# Minibinder variants against a peptidyl-prolyl cis-trans isomerase

The target is a peptidyl-prolyl cis-trans isomerase from Pseudomonadota.

Target sequence: MKKFTLSLASSVVIASLLTACGGGSDSGDSGGTPTPPPTPEPTPELAQDYCYTMSTSMGDIGLAIDTTNTPITGENFKQYVDAGFYDGLIFHRVIHQFMVQTGGFKPGLIYSEGNDPIVNESAVGFSNLRGTLSMARGSAANSASSQFFINSVDNEFLDKANAQDGYGYAVFGQVFEGIEVVDQMDIVDTANAVSDNSGTFQDVPVEDIVISSISEITCPAT

Starting binder sequence: EKKFKLLEEDGISVVAFATSPEVVILAVVVEDEEGKTVYYGQLNDGKLTSLFIDDEPISDEEYEKLKELLEEVVEELKEEIKELAEEVES

Here is the predicted structure of the unmutated complex.
């Protein structure tokens, strides 16, 4: 593929069915029969290894964290919680019908610097389904530190298997209670806002959504 | 959710995901000698309503260039995007 500006007279009719599987597998044409792809291994279920109540200005959200399948990511989250790092941070990015993101900024978009980045555990194959927690990151695959988002809808385009950058976003937990609070966050008014660092942020809630605390609780019975 | 490849030329490709009848995600993939960069735009009812890059800071200049790119993609591929969104309920 080559660089291109879309203002040029480009040929735009690329109607390809991007299949997860199989429409081409019965092509027995000119060269020979393709070998079928191996059967995918089943993705494990998200574990509920430790649980929290995240208390916010819009209500409480119950979180279950997987340290079994995503040990680096889950343990990283626990360390931030145990340090009180998230207390007073805002959901600084909310995109309607997509996700709500937090873990990096205080009111006024004042940056809270996290620890060193962690490896991206997206290869486990958990899907960015509604109610899952996933690590936010920069363009580098292994750049996540403290920021995370909650998927408000199914966002399978973020999964390693579907991600156009080949890495995707590492799911490490799920909401087990209070998904309606996430839904209320998802629809708040947002606007562009200027940070203390002279940048402009998009999709910033007009009224801050503040994490007051994240407290460990006993995980619900399965 | 449907995946559709809309445009491919000169190291730039556009992939669309219809997540609902109202929501289409555009991924603009730019590949050069340094690697791949993916830019996202969200369309609500065919209109660009949100534009995001990974959580790294970007300059106002880069933001405006990306916005112009995505608005051109939306205008160029308007009918294809509309058809994709309509197919989600089928």
């Amino acid at each position: 593929m080559k660089k291109f500006t879309l203002s040029l007279a480009s040929s735009v009719v690329i109607a390809s069915l991007l299949t997860a599987c199989g429409g081409g597998s019965d092509s027995g044409d000119s060269g020979g029969t393709p070998t079928p792809p191996p059967t995918p291994e089943p993705t494990p279920e998200l574990a509920q290894d430790y649980c929290y109540t995240m208390s916010t200005s819009m209500g409480d959200i119950g979180l279950a964290i997987d340290t079994t399948n995503t040990p680096i990511t889950g343990e990283n989250f626990k360390q931030y919680v145990d340090a009180g790092f998230y207390d007073g941070l805002i959901f600084h990015r909310v995109i309607h019908q997509f996700m709500v993101q937090t873990g990096g900024f205080k009111p006024g978009l004042i940056y809270s610097e996290g620890n060193d980045p962690i490896v991206n555990e997206s290869a486990v194959g958990f899907s960015n389904l509604r109610g899952t927690l996933s690590m936010a990151r920069g363009s580098a695959a292994n750049s996540a530190s403290s920021q995370f988002f909650i998927n408000s809808v199914d966002n399978e385009f973020l999964d390693k298997a579907n991600a156009q950058d080949g890495y995707g976003y590492a799911v490490f937990g799920q909401v087990f209670e209070g998904i309606e609070v996430v839904d209320q966050m998802d629809i708040v008014d947002t606007a562009n806002a200027v940070s203390d660092n002279s940048g402009t942020f998009q999709d910033v809630p007009v009224e801050d959504i503040v994490i007051s605390s994240i407290s460990e609780i006993t995980c619900p019975a399965t | 959710e449907k995946k559709f490849k809309l445009l491919e030329e000169d190291g730039i490709s556009v992939v669309a995901f219809a997540t609902s009848p109202e929501v289409v995600i555009l991924a603009v993939v730019v590949e050069d000698e340094e690697g791949k960069t993916v830019y996202y735009g969200q369309l609500n009812d065919g209109k660009l309503t949100s534009l995001f890059i990974d959580d790294e800071p970007i300059s106002d200049e880069e933001y405006e260039k990306l916005k112009e790119l995505l608005e051109e993609v939306v205008e160029e591929l308007k009918e294809e995007i509309k058809e994709l969104a309509e197919e989600v309920e089928s």

Every structure and binding outcome here comes from prediction, not measurement.

## The binder's first strand, adjoining loop and helix

The first variant changes binder Asp10 to Asn, and predicted engagement of the target is essentially unchanged. Asp10 sits in a loop with no stable partner, and the neutral Asn only grazes target Ala9, although the binder shifts position. The starting design remains the current lead.

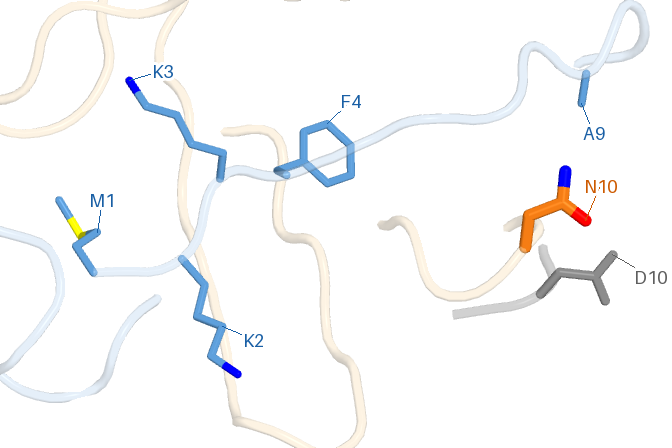
Asp10 to Asn, with the old side chain in gray, the new one in orange, and target residues including Phe4 and Ala9 in blue. Only one of the repeated predictions is pictured each time, with dashes for its possible hydrogen bonds; the text counts only contacts that most of the models share.

According to the structural model, mutating Lys3 to Glu leaves binding about the same. Both side chains, on the first strand, brush target Leu18, Asn162 and Gln164, perhaps too lightly for charge reversal to matter. The pose moves and binder Ile12 leaves target Phe4. The mutation is not kept.

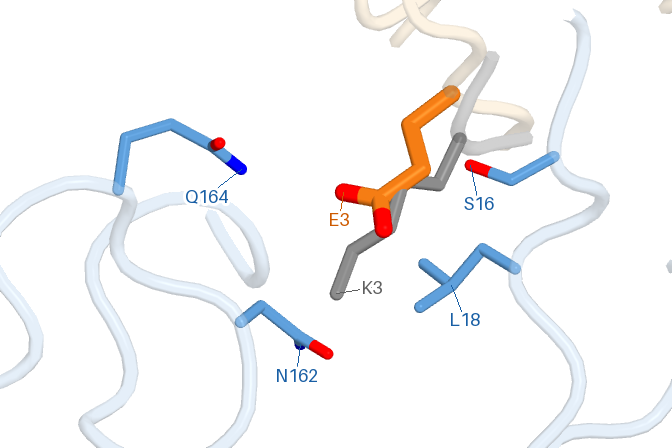
Lys3 to Glu, with target Ser16, Leu18, Asn162 and Gln164.

Swapping Leu77 to Tyr is expected to make a stronger binder. In the helix, Leu77 has no lasting target contact, while the larger Tyr just reaches target Ala15. Binder Ile12 also loses its packing against target Phe4, so the contacts do not readily explain the gain. This variant becomes the current lead.

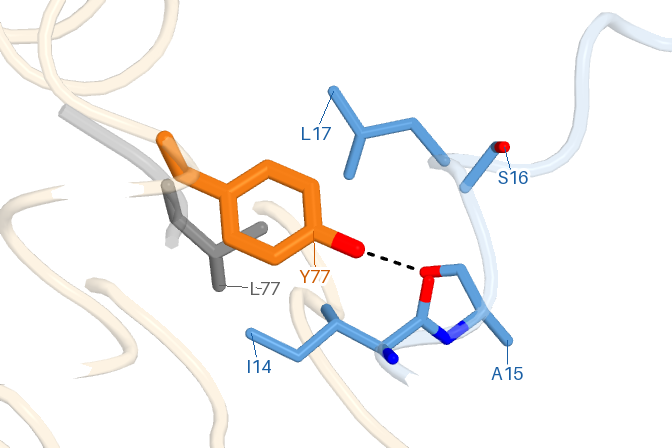
Leu77 to Tyr, with the old binder overlaid on the new pose beside target Ile14, Ala15, Ser16 and Leu17.

## Target Phe157 and the target's N-terminal segment

With Thr19 to Glu, predicted affinity is lower than the current lead's. Both residues rest against target Phe157 from the second strand, and binder Asp55 gains contact with target Gln147. Placing a carboxylate near the target's acidic Asp154 and Glu156 may be costly, but the contacts show no clear cause. The current lead stays.

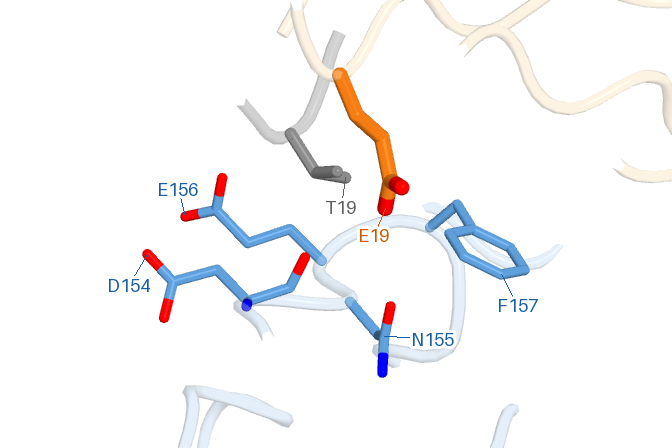
Thr19 to Glu, with target Asp154, Asn155, Glu156 and Phe157.

The Leu6 to Tyr variant, modelled against the target, shows no real change in affinity. First-strand Leu6 skims target Ile14 and Ala15, whereas Tyr finds no regular partner in a shifted pose. Those light contacts appear dispensable, and the lead keeps Leu6.

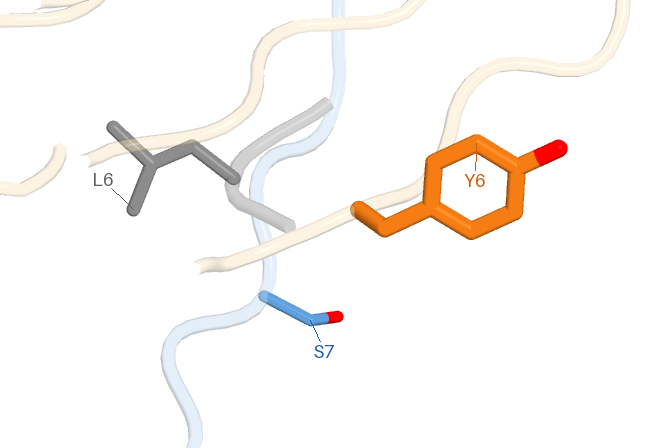
Leu6 to Tyr, with the old binder overlaid on the new pose beside target Ser7.

Computed engagement by the Val73 to Ile variant holds about level. Ile adds one carbon to this helix position and settles against target Leu8, where Val had no consistent contact. An extra hydrophobic contact need not improve a design, and this one is not carried forward.

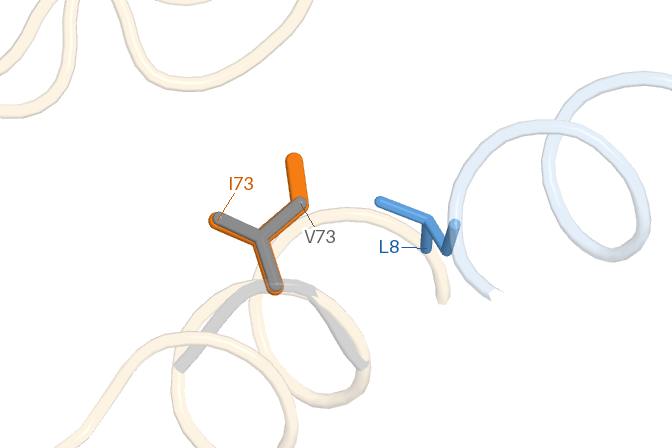
Val73 to Ile, with the old binder overlaid on the new pose beside target Leu8.

In the structural model, Phe17 to Leu leaves binding largely unaffected. The second-strand ring lies against target Phe157 and Gln164, which the smaller Leu scarcely reaches. New contacts, binder Asp55 with target Gln147 and binder Tyr77 with target Val13, may compensate. The lead retains Phe17.

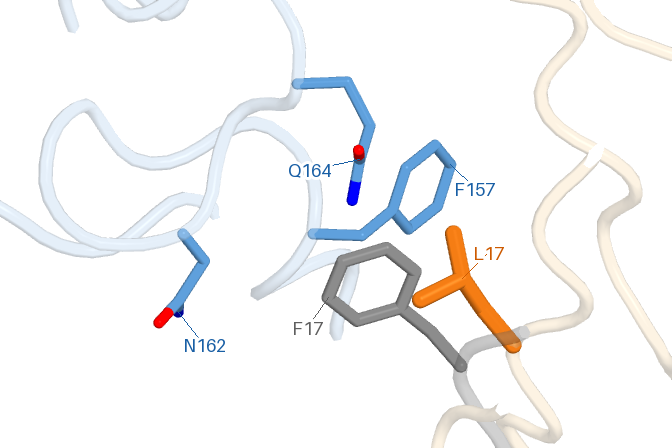
Phe17 to Leu, with target Phe157, Asn162 and Gln164.

Combining Thr19 to Glu with Ile53 to Lys is predicted to give a stronger binder. In a shifted pose, Glu19 lies along target Asn155, Glu156 and Phe157 and hydrogen-bonds to the backbone of the latter two, despite the like charge on Glu156. Binder Phe17 gains target Asn162, and binder Ala27 gains target Gln164. In the binder's loop, Ile53's backbone hydrogen bond to target Arg93 gives way to a glancing contact from Lys. Hydrogen bonds from binder Ser50 to target Asp203 and binder Asp54 to target Tyr169 also disappear.

Since Glu19 alone does worse, Lys53 plausibly permits a pose in which the carboxylate finds backbone partners. Lys53 is not tested alone, however. Both mutations enter the current lead.

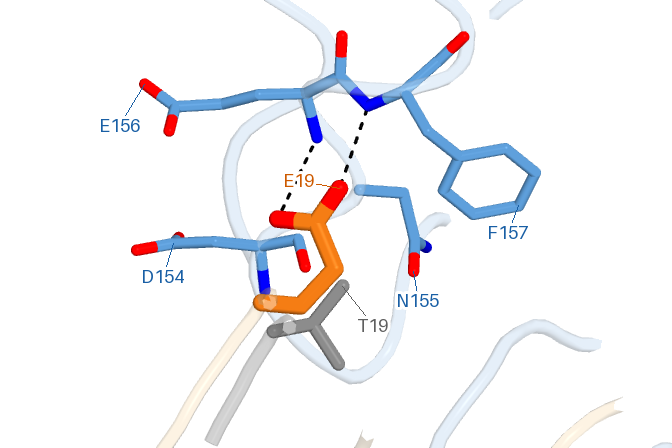
Thr19 to Glu in the double variant, with target Asp154, Asn155, Glu156 and Phe157.

## The binder's third and fifth strands

For Glu31 to Arg, predicted affinity is far lower than the current lead's. Glu31, on the third strand, has no steady partner on the target, yet the Arg variant cannot be placed with confidence. Charge reversal might disturb the binder's fold or its longer-range electrostatics, but no contact explains the result. Glu31 stays.

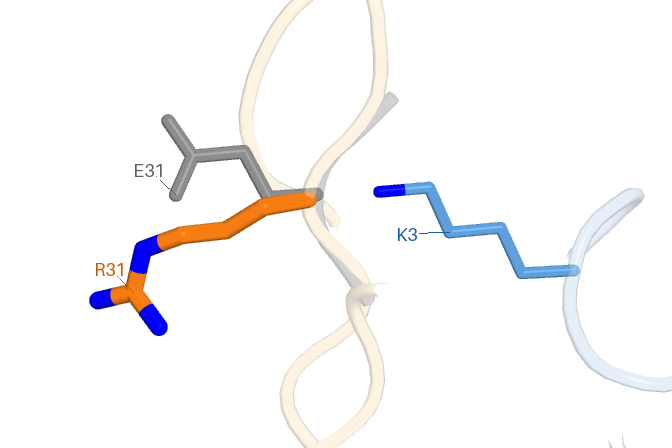
Glu31 to Arg, with the variant overlaid on the earlier pose beside target Lys3.

The variant pairing Phe52 to Trp with Pro57 to Asp shows a large loss in computed affinity. Fifth-strand Phe52 nestles against target Ile95, Phe98 and Phe157, a hydrophobic group well suited to a phenyl ring. Trp keeps the first two but trades Phe157 for target Arg93. In the following loop, Pro57 leans on target Phe201, whereas the charged Asp merely brushes target Ser198.

The binder also moves, bringing its Asp54 near the like-charged target Asp165. New hydrogen bonds to target Tyr169 and Ser139 apparently cannot compensate. This variant alone cannot divide the blame, and neither mutation is kept.

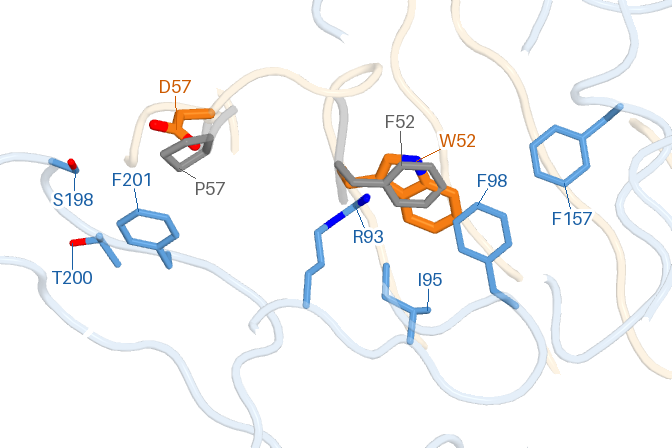
Phe52 to Trp and Pro57 to Asp, with target residues including Arg93, Ile95, Phe98, Phe157 and Phe201.

With Phe52 to Trp alone, predicted engagement wanes. Trp retains all three hydrophobic partners, but the pose changes, and binder Glu19 loses target Asn155 and its bond to the backbone of target Glu156. The bulkier ring may displace the binder, despite new hydrogen bonds to target Asp203 and Thr200. The milder loss suggests that Asp57 adds harm in the pair. The lead keeps Phe52.

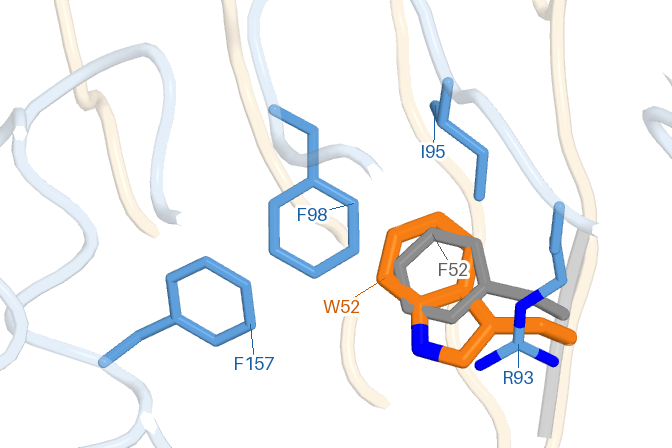
Phe52 to Trp, with target Arg93, Ile95, Phe98 and Phe157.

## The interface rim and the target's Glu156 to Asn162 stretch

According to the model, Tyr77 to Ile decreases binding. Tyr77 has no persistent target contact in the current lead, while Ile meets target Ile14, and the binder's first strand gains contacts nearby. However, binder Glu19 loses target Glu156, and binder Phe17 loses target Asn162. Tyr outperforms both Leu and Ile with little direct contact, so its effect may be indirect. It is retained.

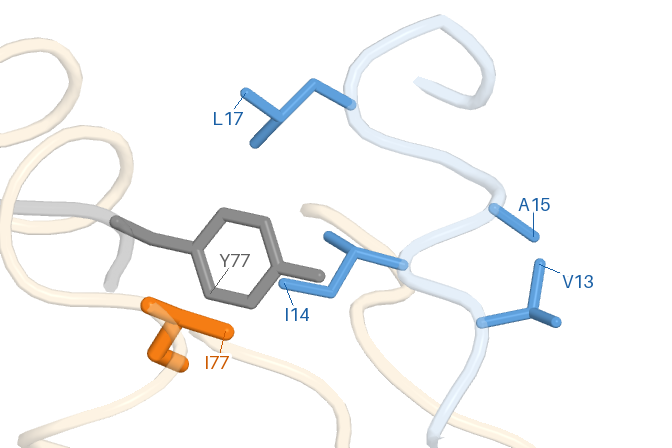
Tyr77 to Ile, with target Val13, Ile14, Ala15 and Leu17.

Changing Lys3 to Asn is expected to leave a weaker binder. Lys3 lightly touches target Ala161 and Asn162, and the shorter Asn holds neither. As the pose shifts, binder Phe17 again leaves target Asn162, and binder Glu19 stops packing against target Glu156. Because Glu3 is tolerated in the starting design, side-chain length or pose seems a likelier cause than lost positive charge. Lys3 stays.

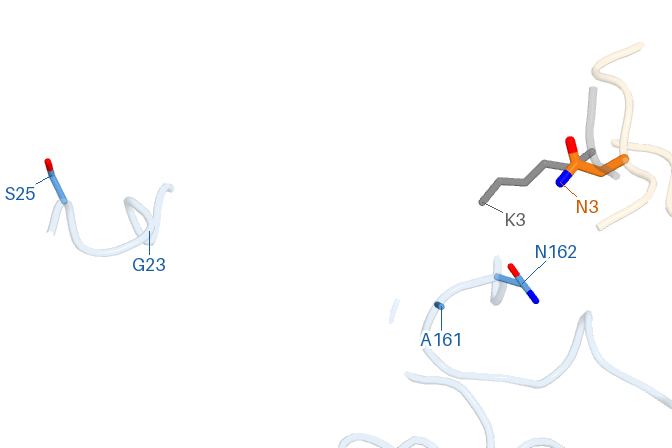
Lys3 to Asn, with target Gly23, Ser25, Ala161 and Asn162.

With Ile25 to Leu and Glu34 to Gln together, modelled affinity falls far below the current lead's. Either third-strand residue at binder position 25 contacts target Phe157, and neither loop residue at 34 engages the target steadily. Yet the binder moves, its Phe17 losing target Asn162 and its Glu19 losing target Asn155 and the bond to target Glu156. Leu's different branching could be responsible, but neither mutation is isolated. Both are dropped.

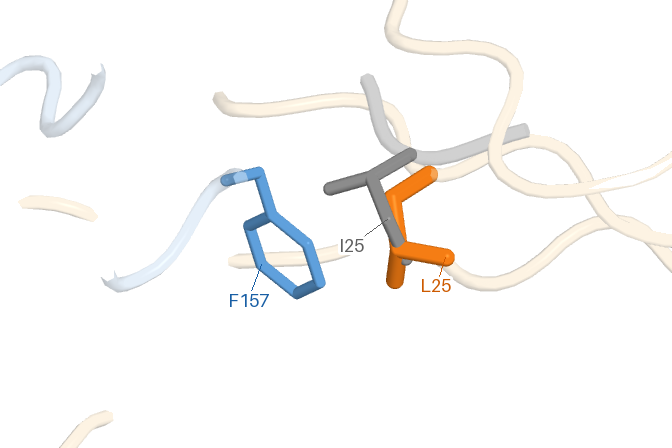
Ile25 to Leu, with target Phe157.

The Glu1 to Met variant shows a gain in predicted affinity. In the current lead, Glu1 sits at the binder's tip without a stable partner. Met instead lies against target Glu156, Phe157 and Asn162, while binder Phe17 gives up Asn162. A flexible, uncharged side chain can probably cover the aromatic ring without being repelled by the neighbouring acid. This mutation is kept.

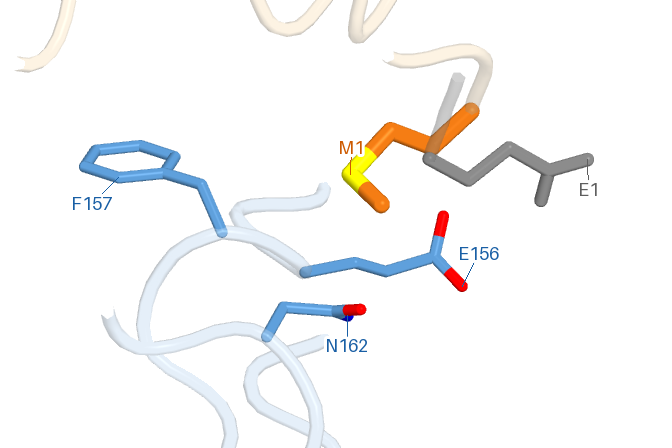
Glu1 to Met, with target Glu156, Phe157 and Asn162.

## The whole interface

The best design carries Glu1 to Met, Thr19 to Glu, Ile53 to Lys and Leu77 to Tyr. It is predicted to bind far better than the start, with a confidently modelled interface.

Final sequence: MKKFKLLEEDGISVVAFAESPEVVILAVVVEDEEGKTVYYGQLNDGKLTSLFKDDEPISDEEYEKLKELLEEVVEEYKEEIKELAEEVES

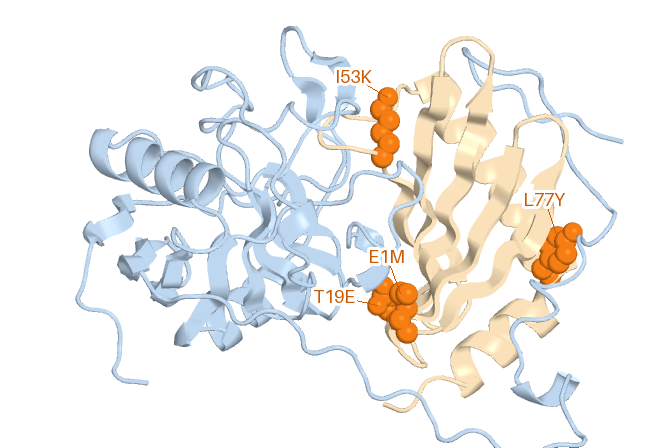
The final complex, with the target in pale blue, the binder in pale orange and the side chains that differ from the start as orange spheres.

The predictions favor surrounding target Phe157 with hydrophobic and aromatic side chains, here binder Met1, Phe17, Ile25 and Tyr40, although Leu is tolerated at 17 in an earlier lead. They favor binder Glu19 bonding to the adjacent target backbone when accompanied by Lys53, a Phe-sized ring at binder position 52 against target Ile95 and Phe98, and Tyr at binder position 77.

Around this core, binder Val15, Val29 and Val38 meet target Gln164, binder Pro57 rests on target Phe201, and binder Ile12, Leu66 and Leu69 gather around target Phe4. Binder Lys36, Gln42, Asp54 and Asp55 add hydrogen bonds to the target backbone. None of these is varied on its own.

The predictions disfavor binder Trp52, especially with Asp57, as well as Arg31, Asn3, Ile77 and the Leu25 and Gln34 pair. Several of these variants gain contacts elsewhere while loosening the hold on target Asn155 to Phe157, so that hold appears to be the one to protect.